# Reading a nanobody's interface with a Trichomonas vaginalis protein

The starting design is a 118-residue nanobody modelled against the bacteriophage T5 Orf172 DNA-binding domain-containing protein of Trichomonas vaginalis.

Target sequence: MISVAFHGTRAYLIDKSLIPIVLLWLDPVVGYNFITYGSFDTERCSEGLLYIVQKPKDFNTKRYKIGRTYNITQRYDSTVNRVKVVFVNNMRAAETELLEVFEKMYGAPTKGKETFEVDEIDKAIKLFDEVAEKYM

Starting design: QVQLVESGGGLVQAGGSLRLSCAASGSGISRYTMGWYRQAPGKQRDFLAVIDSGGVTDYADSVKGRFTISRDNAKNTAYLQMNSLKVEDTAVYYCAAYKGSYYLHHYWGQGTQVTVSS

Folding the sequences together gives this model.
């Protein structure tokens, strides 16, 4: 780092490799997108986890819940069966498509919940993976 | 393979207490998640409580504060302590054991009747 004086004020010249760090300091969301994707577009900041889980109340049933989260262990304690959890680049778009695809295949979910009646969980996992791959 | 046998059911007056036991055989339960469920005549099976291998528990809202699940891995047994019993708690109570993280393998007991009289 080199510093120079200009009109009695110190100014710093920074290496271009430090620009992402400066951007993170000014706006962490913008800086993260620039470092990760080379873009100021913040849609990619919504990286996270896409999941299929089954809560203890639904064990031995055909009911499964799908969704998105930044942190699966904070969202669900260890009593919840984590059937599938994958990282995706745009979890909001991924979840939106996943819900649409699951609603088309299995019918409308319960109100206020993303819970579906799934006949064969293996097929649902394959469907989930097909959607998730688009956002990896 | 795990075989589960429930015991400790019976007739109890409202406001009373009862402790159910779930004895396992065939293998140890230390790696299993243990659960209790009940089914009243003409109704669907209800979730009551679960305890995982690390001792983390979850309860149905309808029994939270009244029922307590526990386990004794040395005795290969899970328990359900039921306090402040109500007539609506009358049901067949089932123990379950779960193992696995992808395909949840499960085993059920045959059930024990609990009848709460007013």
């Amino acid at each position: 780092m080199i510093s120079v004086a200009f009109h009695g004020t110190r100014a710093y010249l920074i290496d271009k490799s430090l620009i992402p760090i400066v951007l993170l300091w000014l706006d962490p969301v913008v800086g993260y997108n620039f470092i990760t994707y080379g873009s100021f577009d913040t849609e990619r900041c919504s990286e996270g986890l896409l999941y299929i889980v089954q809560k203890p109340k639904d064990f031995n049933t055909k009911r499964y819940k799908i969704g998105r989260t930044y942190n699966i262990t904070q969202r669900y304690d260890s009593t919840v069966n984590r059937v599938k959890v994958v990282f995706v680049n745009n979890m909001r778009a991924a979840e939106t498509e996943l819900l649409e695809v699951f609603e088309k295949m299995y019918g409308a979910p319960t109100k206020g919940k993303e819970t579906f009646e799934v006949d064969e969980i293996d097929k649902a996992i394959k469907l989930f993976d097909e959607v998730a791959e688009k956002y990896m | 393979q795990v075989q589960l046998v429930e015991s400790g059911g019976g007739l109890v007056q409202a406001g009373g207490s009862l402790r159910l036991s779930c004895a396992a055989s065939g293998s140890g339960i230390s790696r299993y998640t243990m659960g209790w469920y009940r089914q009243a005549p003409g109704k669907q099976r209800d979730f009551l409580a679960v305890i995982d291998s690390g001792g983390v528990t979850d309860y149905a809202d309808s029994v939270k504060g009244r029922f307590t699940i526990s386990r004794d891995n040395a005795k290969n047994t899970a328990y359900l302590q039921m306090n402040s019993l109500k007539v609506e708690d009358t049901a067949v109570y089932y123990c379950a054991a779960y193992k696995g993280s992808y395909y949840l393998h499960h085993y059920w007991g045959q059930g024990t009747q609990v009848t709460v009289s007013s």

The binder's CDR2 lies against target Pro56 and the loop from Asp77 to Thr79. Its CDR3 reaches target loop residues Phe59, Asn60 and Asn81's neighboring strand, plus a helix bearing Ile121, Asp122 and Ile125. Framework residues meet target Pro56, Lys57 and Asn60.

All structures and binding outcomes here are computed predictions, not measurements. Numbering is sequential along each chain rather than by an antibody scheme, and every swap is in the binder.

## Tyr102 to Leu and Leu104 to Asn

Problem: In CDR3, Tyr102 touches target Ile125, and Leu104 touches target Phe59 and Asn81. How do these swaps rate for binding?

Solution: Harmful, by prediction. Leu102 meets target Val83, Asn104 finds no lasting partner, and binder Tyr103 loses its hydrogen bond to target Asp122. Lost hydrophobic contact may be responsible.

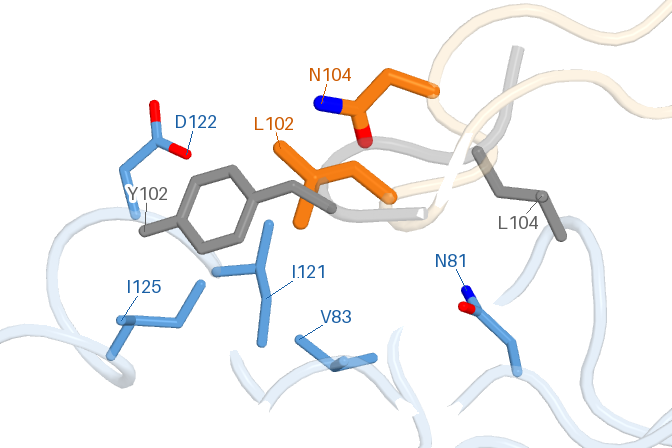
Tyr102 to Leu and Leu104 to Asn (old side chains gray, overlaid on the new in orange), with target Asn81, Val83, Asp122 and Ile125 in blue. Here and below, any dashes link polar atoms that lie close in one sampled model; the discussion ignores those that don't recur across predictions.

## Arg31 to Ser

Problem: Arg31, in CDR1, has no lasting contact with the target. Does the serine candidate lose affinity?

Solution: No, predicted affinity is preserved. Serine has no partner either, which probably explains the tie. The starting design stays.

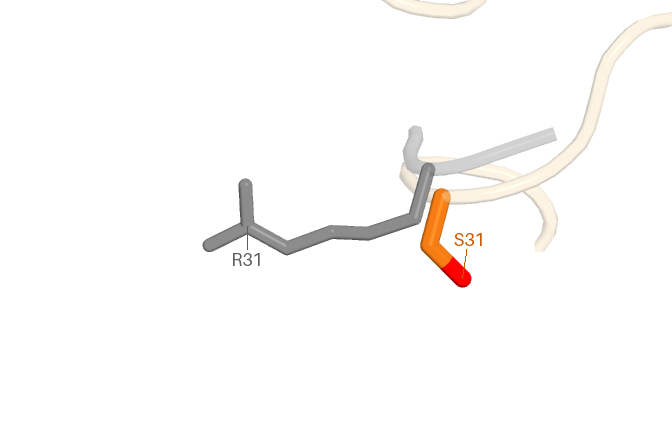
Arg31 to Ser, with no target residue near enough to draw.

## Asp52 to Phe and Val56 to Thr

Problem: In CDR2, Asp52 hydrogen-bonds to target Ser78, Val56 touches target Asp77, and both meet target Thr79. Would I regret ordering these swaps?

Solution: Probably; predicted binding gets far worse, and the candidate cannot be placed reliably. Phenylalanine cannot make the aspartate's bond and may crowd the loop, though neither swap is tested alone.

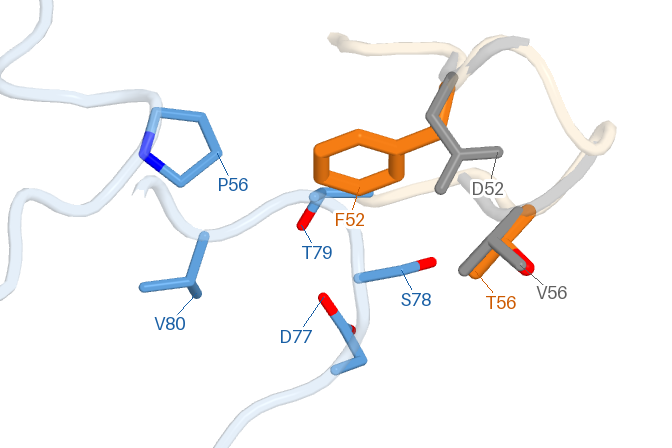
Asp52 to Phe and Val56 to Thr, overlaid on the earlier pose beside target Asp77, Ser78 and Thr79.

## Val50 to Lys and Ser101 to Tyr

Problem: Val50 in CDR2 rests against target Pro56 and Thr79, while Ser101 in CDR3 grazes target Asn81, Arg82 and Val83. Is this candidate predicted to be an improvement?

Solution: No, a large step backward, with no dependable binding position. Burying a charge at the valine's site could be costly, as could the tyrosine's bulk.

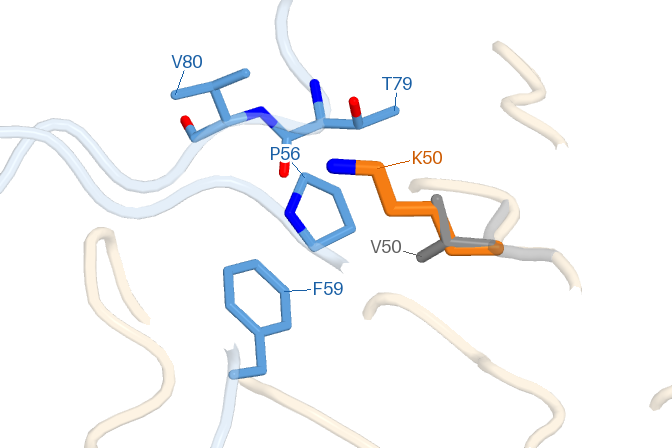
Val50 to Lys, overlaid on the earlier pose beside target Pro56, Phe59 and Thr79.

## Asp58 to Tyr and Tyr103 to Glu

Problem: Asp58 in CDR2 skims target Pro56 and Thr79. Tyr103 in CDR3 lies against target Ile121 and Asp122, hydrogen-bonding to the latter. Would these swaps be an upgrade?

Solution: No, a predicted downgrade. Tyr58 settles against target Pro56 and Thr79, but Glu103 lets go of the helix, perhaps repelled by target Asp122.

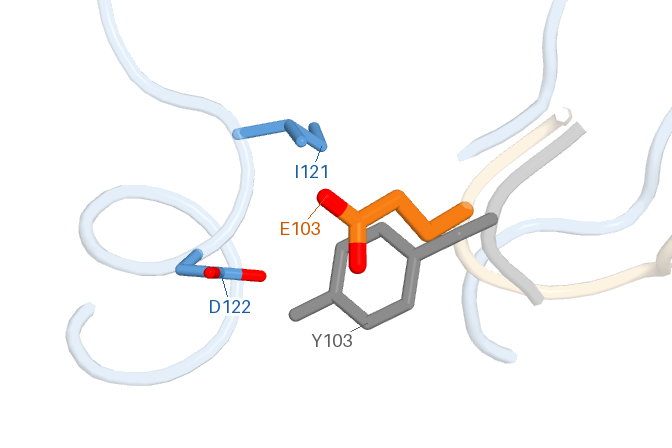
Tyr103 to Glu, with target Ile121 and Asp122.

## Gly100 to Glu and Ser101 to Thr

Problem: Both CDR3 residues brush target Asn81, and Ser101 also grazes target Arg82 and Val83. Is this candidate a stronger binder?

Solution: No, it is predicted to be far weaker. Neither new residue holds a contact, but the old contacts are too faint to explain so large a drop.

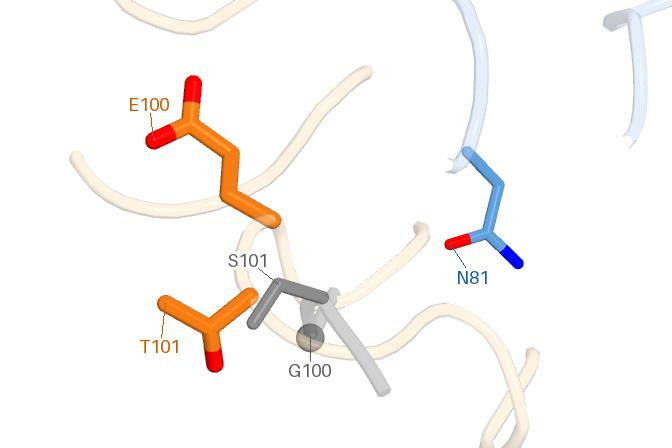
Gly100 to Glu and Ser101 to Thr, with target Asn81.

## Tyr98 to Ser and Leu104 to Ile

Problem: Both CDR3 residues lean on target Phe59. Tyr98 also hydrogen-bonds to target Asn60, and Leu104 touches target Asn81. How does this pair rate?

Solution: Very harmful, most likely, and the modelled placement becomes uncertain. Removing the ring probably uncovers target Phe59, though isoleucine's different branching may contribute.

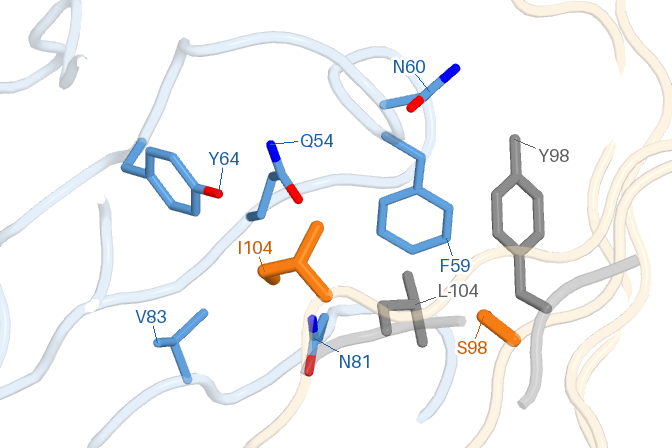
Tyr98 to Ser and Leu104 to Ile, with target Phe59, Asn60 and Asn81.

## Tyr98 to Phe

Problem: This swap keeps the ring that meets target Phe59 and removes the hydroxyl from a residue bonded to target Asn60. Does the candidate lose affinity?

Solution: No, it gains predicted affinity and becomes the best design so far. Phe98 keeps target Phe59 without the bond, and the backbone of binder Ser101 now hydrogen-bonds to target Asn81. The ring seems to be what counts here.

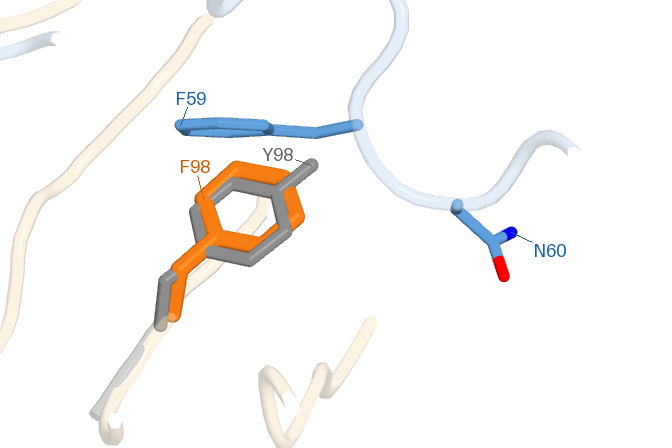
Tyr98 to Phe, with target Phe59 and Asn60.

## Tyr102 to Ser

Problem: In the best design so far, Tyr102 rests on target Val83. Would I regret ordering serine there?

Solution: Probably; modelled binding gets worse. Ser102 still touches target Val83, and its backbone bonds to target Asn81 in place of binder Ser101's. CDR2 loses contacts with target Asp77 and Thr79, suggesting that the larger residue helps seat the binder.

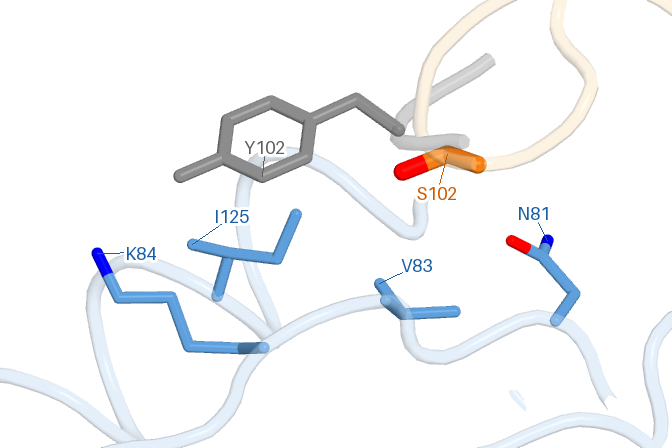
Tyr102 to Ser, with target Asn81, Val83 and Ile125.

## Leu104 to Met

Problem: Leu104 now sits against target Phe59. Is methionine predicted to improve on it?

Solution: No, roughly equal. Met104 touches target Phe59 and Asn81, apparently doing the same hydrophobic job. Leucine stays.

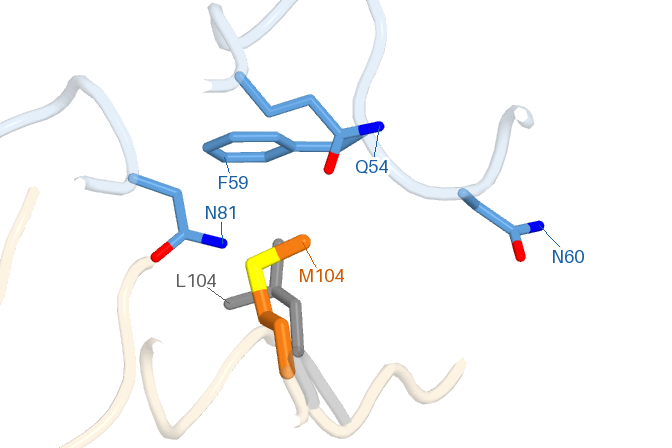
Leu104 to Met, with target Gln54, Phe59, Asn60 and Asn81.

## Phe98 to Asp and Tyr103 to Pro

Problem: Phe98 meets target Phe59, while Tyr103 holds target Ile121 and Asp122. Would swapping both be an upgrade?

Solution: No, a computed downgrade. Asp98 still reaches target Phe59, but binder Leu104 no longer does. Pro103 leaves the helix, and binder His106 loses its bond to target Asn60. Losing either aromatic ring could account for the result.

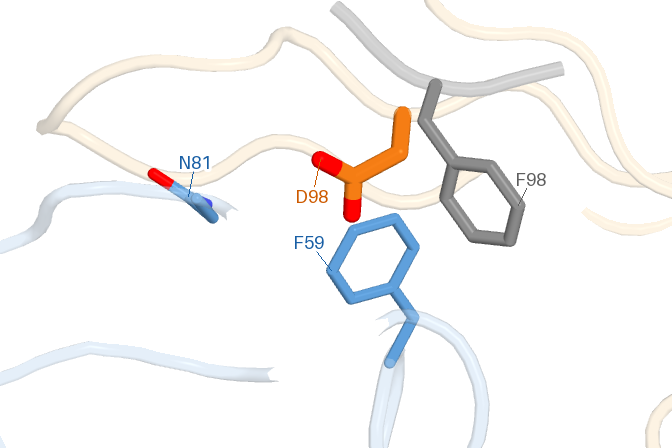
Phe98 to Asp, with target Phe59 and Asn81.

## Asp58 to Asn and Ser101 to Gly

Problem: Binder Asp58 only skims target Pro56 and Thr79, and Ser101 bonds through its backbone to target Asn81. Is this candidate a stronger binder?

Solution: Yes, it is predicted to be stronger, and both swaps carry forward. Asn58 hydrogen-bonds to target Asp77 and Thr79, while Gly101 keeps the backbone bond. A neutral amide plausibly suits the acidic loop better than another negative charge, though glycine may also help.

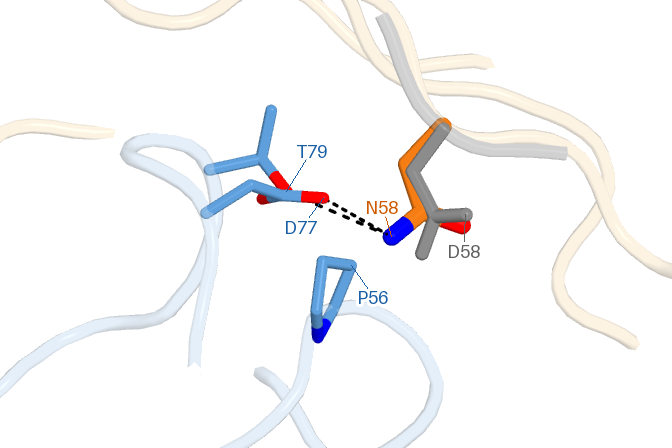
Asp58 to Asn, with target Pro56, Asp77 and Thr79.

## Arg31 to Gly and Gly100 to Leu

Problem: Arg31 has no lasting partner, and Gly100 just brushes target Asn81. How do these swaps rate?

Solution: Beneficial, by prediction, and both are kept. Gly31 remains unengaged, while Leu100 nestles against target Phe59 and Asn81. That added burial is the likelier cause, although it is not isolated. The gain comes despite binder Asn58 losing its bond to target Asp77.

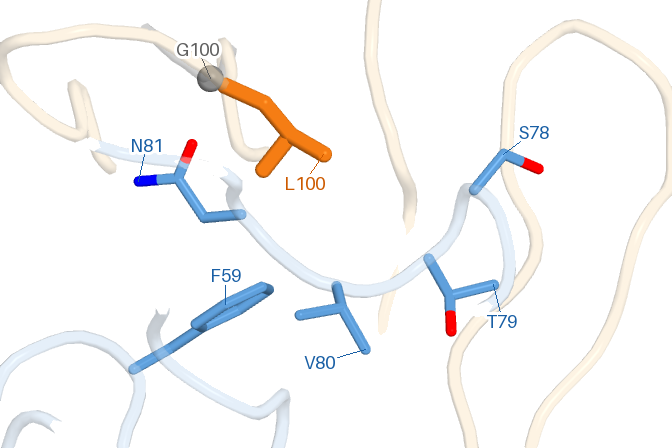
Gly100 to Leu, with target Phe59, Thr79 and Asn81.

## Asn58 to Asp and Leu100 to Asn

Problem: Asn58 hydrogen-bonds to target Thr79, and Leu100 covers target Phe59 and Asn81. Does this candidate lose affinity?

Solution: Yes, predicted affinity falls. Binder Asp58 makes only glancing contact, and Asn100 keeps target Asn81 but not Phe59. Both losses may matter.

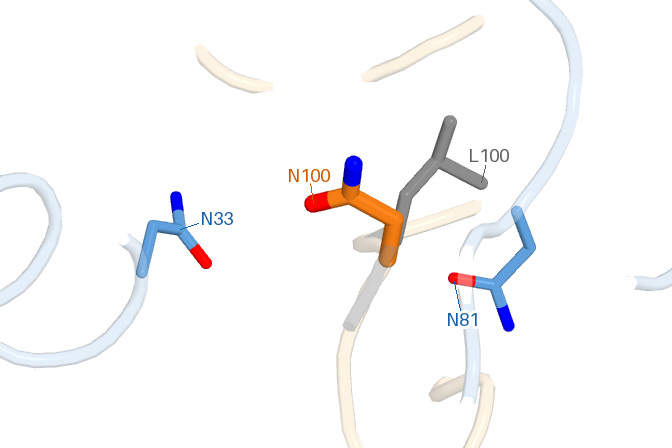
Leu100 to Asn, with the old binder overlaid on the new pose beside target Asn33 and Asn81.

## Asn58 to Thr

Problem: Asn58 both touches and hydrogen-bonds to target Thr79. Would I regret ordering threonine instead?

Solution: Not really; expected binding is about unchanged. Thr58 bonds to target Asp77 and Thr79, suggesting that another small, neutral, polar residue serves equally well. Asparagine stays.

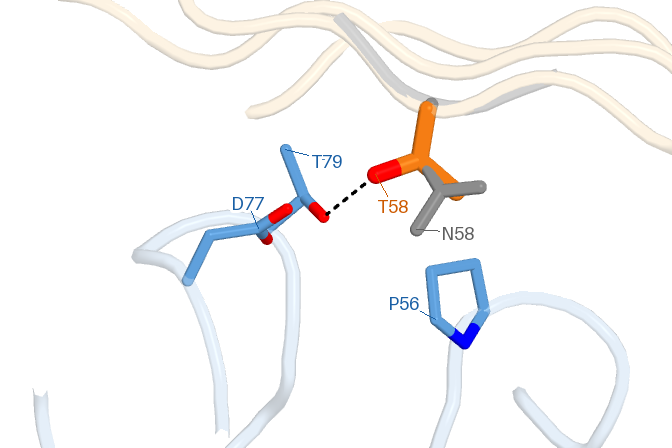
Asn58 to Thr, with target Pro56, Asp77 and Thr79.

## Gly101 to Asp and His106 to Tyr

Problem: In CDR3, Gly101's backbone bonds to target Asn81, and His106 touches and bonds to target Asn60. Is this candidate predicted to improve on the best design so far?

Solution: No, a step backward. Both new residues keep those interactions, so the contacts leave the decline unexplained.

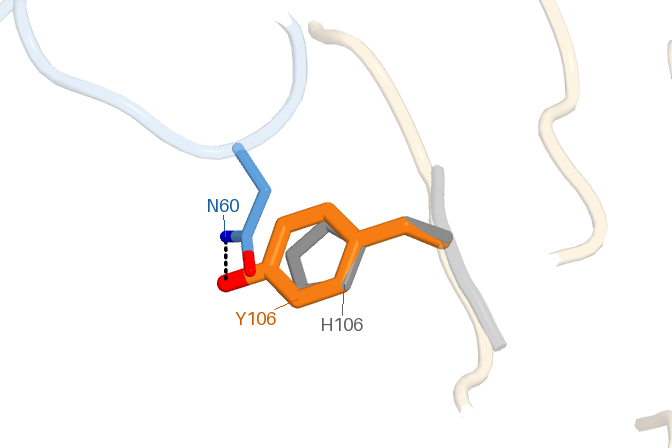
His106 to Tyr, with target Asn60.

## Val56 to Ala and Gly101 to Trp

Problem: Val56 rests on target Thr79, and Gly101 bonds to target Asn81. Suppose both are swapped: is that an upgrade?

Solution: No, a large predicted downgrade. Ala56 only grazes target Ser78 and Thr79, while Trp101 keeps the backbone bond. Looser CDR2 packing or a strained CDR3 could be responsible.

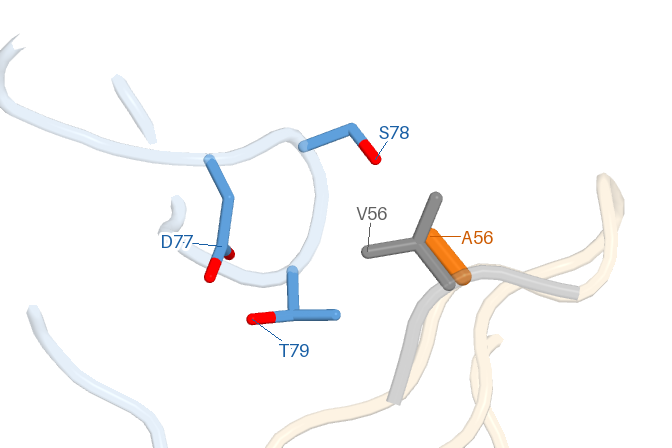
Val56 to Ala, with target Asp77, Ser78 and Thr79.

## Leu104 to Tyr

Problem: Leu104 lies against target Phe59. Does tyrosine make a stronger binder?

Solution: No, a weaker one in the model. Tyr104 hydrogen-bonds to target Gln54 and the backbone of target Asn60, but gives up target Phe59. The polar bonds apparently cannot repay the lost hydrophobic contact.

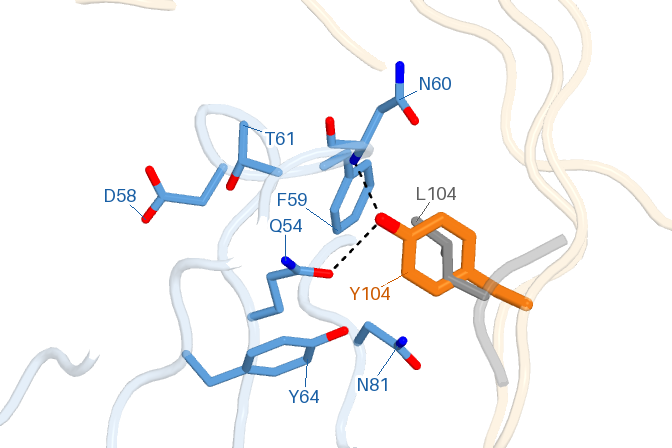
Leu104 to Tyr, with target Gln54, Phe59 and Asn60.

## The final design and what this target wants

The best design overall carries Arg31 to Gly, Asp58 to Asn, Tyr98 to Phe, Gly100 to Leu and Ser101 to Gly. It is predicted to bind far better than the start, with a confidently modelled interface.

Final sequence: QVQLVESGGGLVQAGGSLRLSCAASGSGISGYTMGWYRQAPGKQRDFLAVIDSGGVTNYADSVKGRFTISRDNAKNTAYLQMNSLKVEDTAVYYCAAFKLGYYLHHYWGQGTQVTVSS

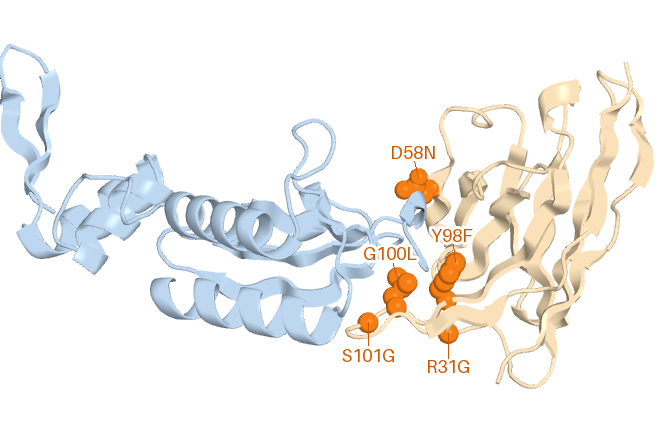
The final complex, with the target pale blue, the binder pale orange and side chains that differ from the start as orange spheres.

The predictions favor hydrophobic cover for target Phe59: phenylalanine at binder position 98, leucine at 100, and leucine or methionine at 104. They also favor binder Tyr102 and Tyr103 along the target helix, and a small residue at 101, whose backbone bonds to target Asn81.

Around target Ser78 and Thr79, the favored binder keeps Val50, Asp52 and Val56, with asparagine or threonine at 58. Binder His106 holds target Asn60, and the untested framework residues Tyr37, Arg45, Phe47 and Trp108 line the target from Pro56 to Asn60.

The predictions argue against serine at binder position 102 and tyrosine at 104, even though both make new hydrogen bonds. Less certainly, because the evidence comes from paired swaps, they discourage lysine at 50, acidic residues at 58, 98, 100, 101 and 103, and bulky rings at 52 and 101.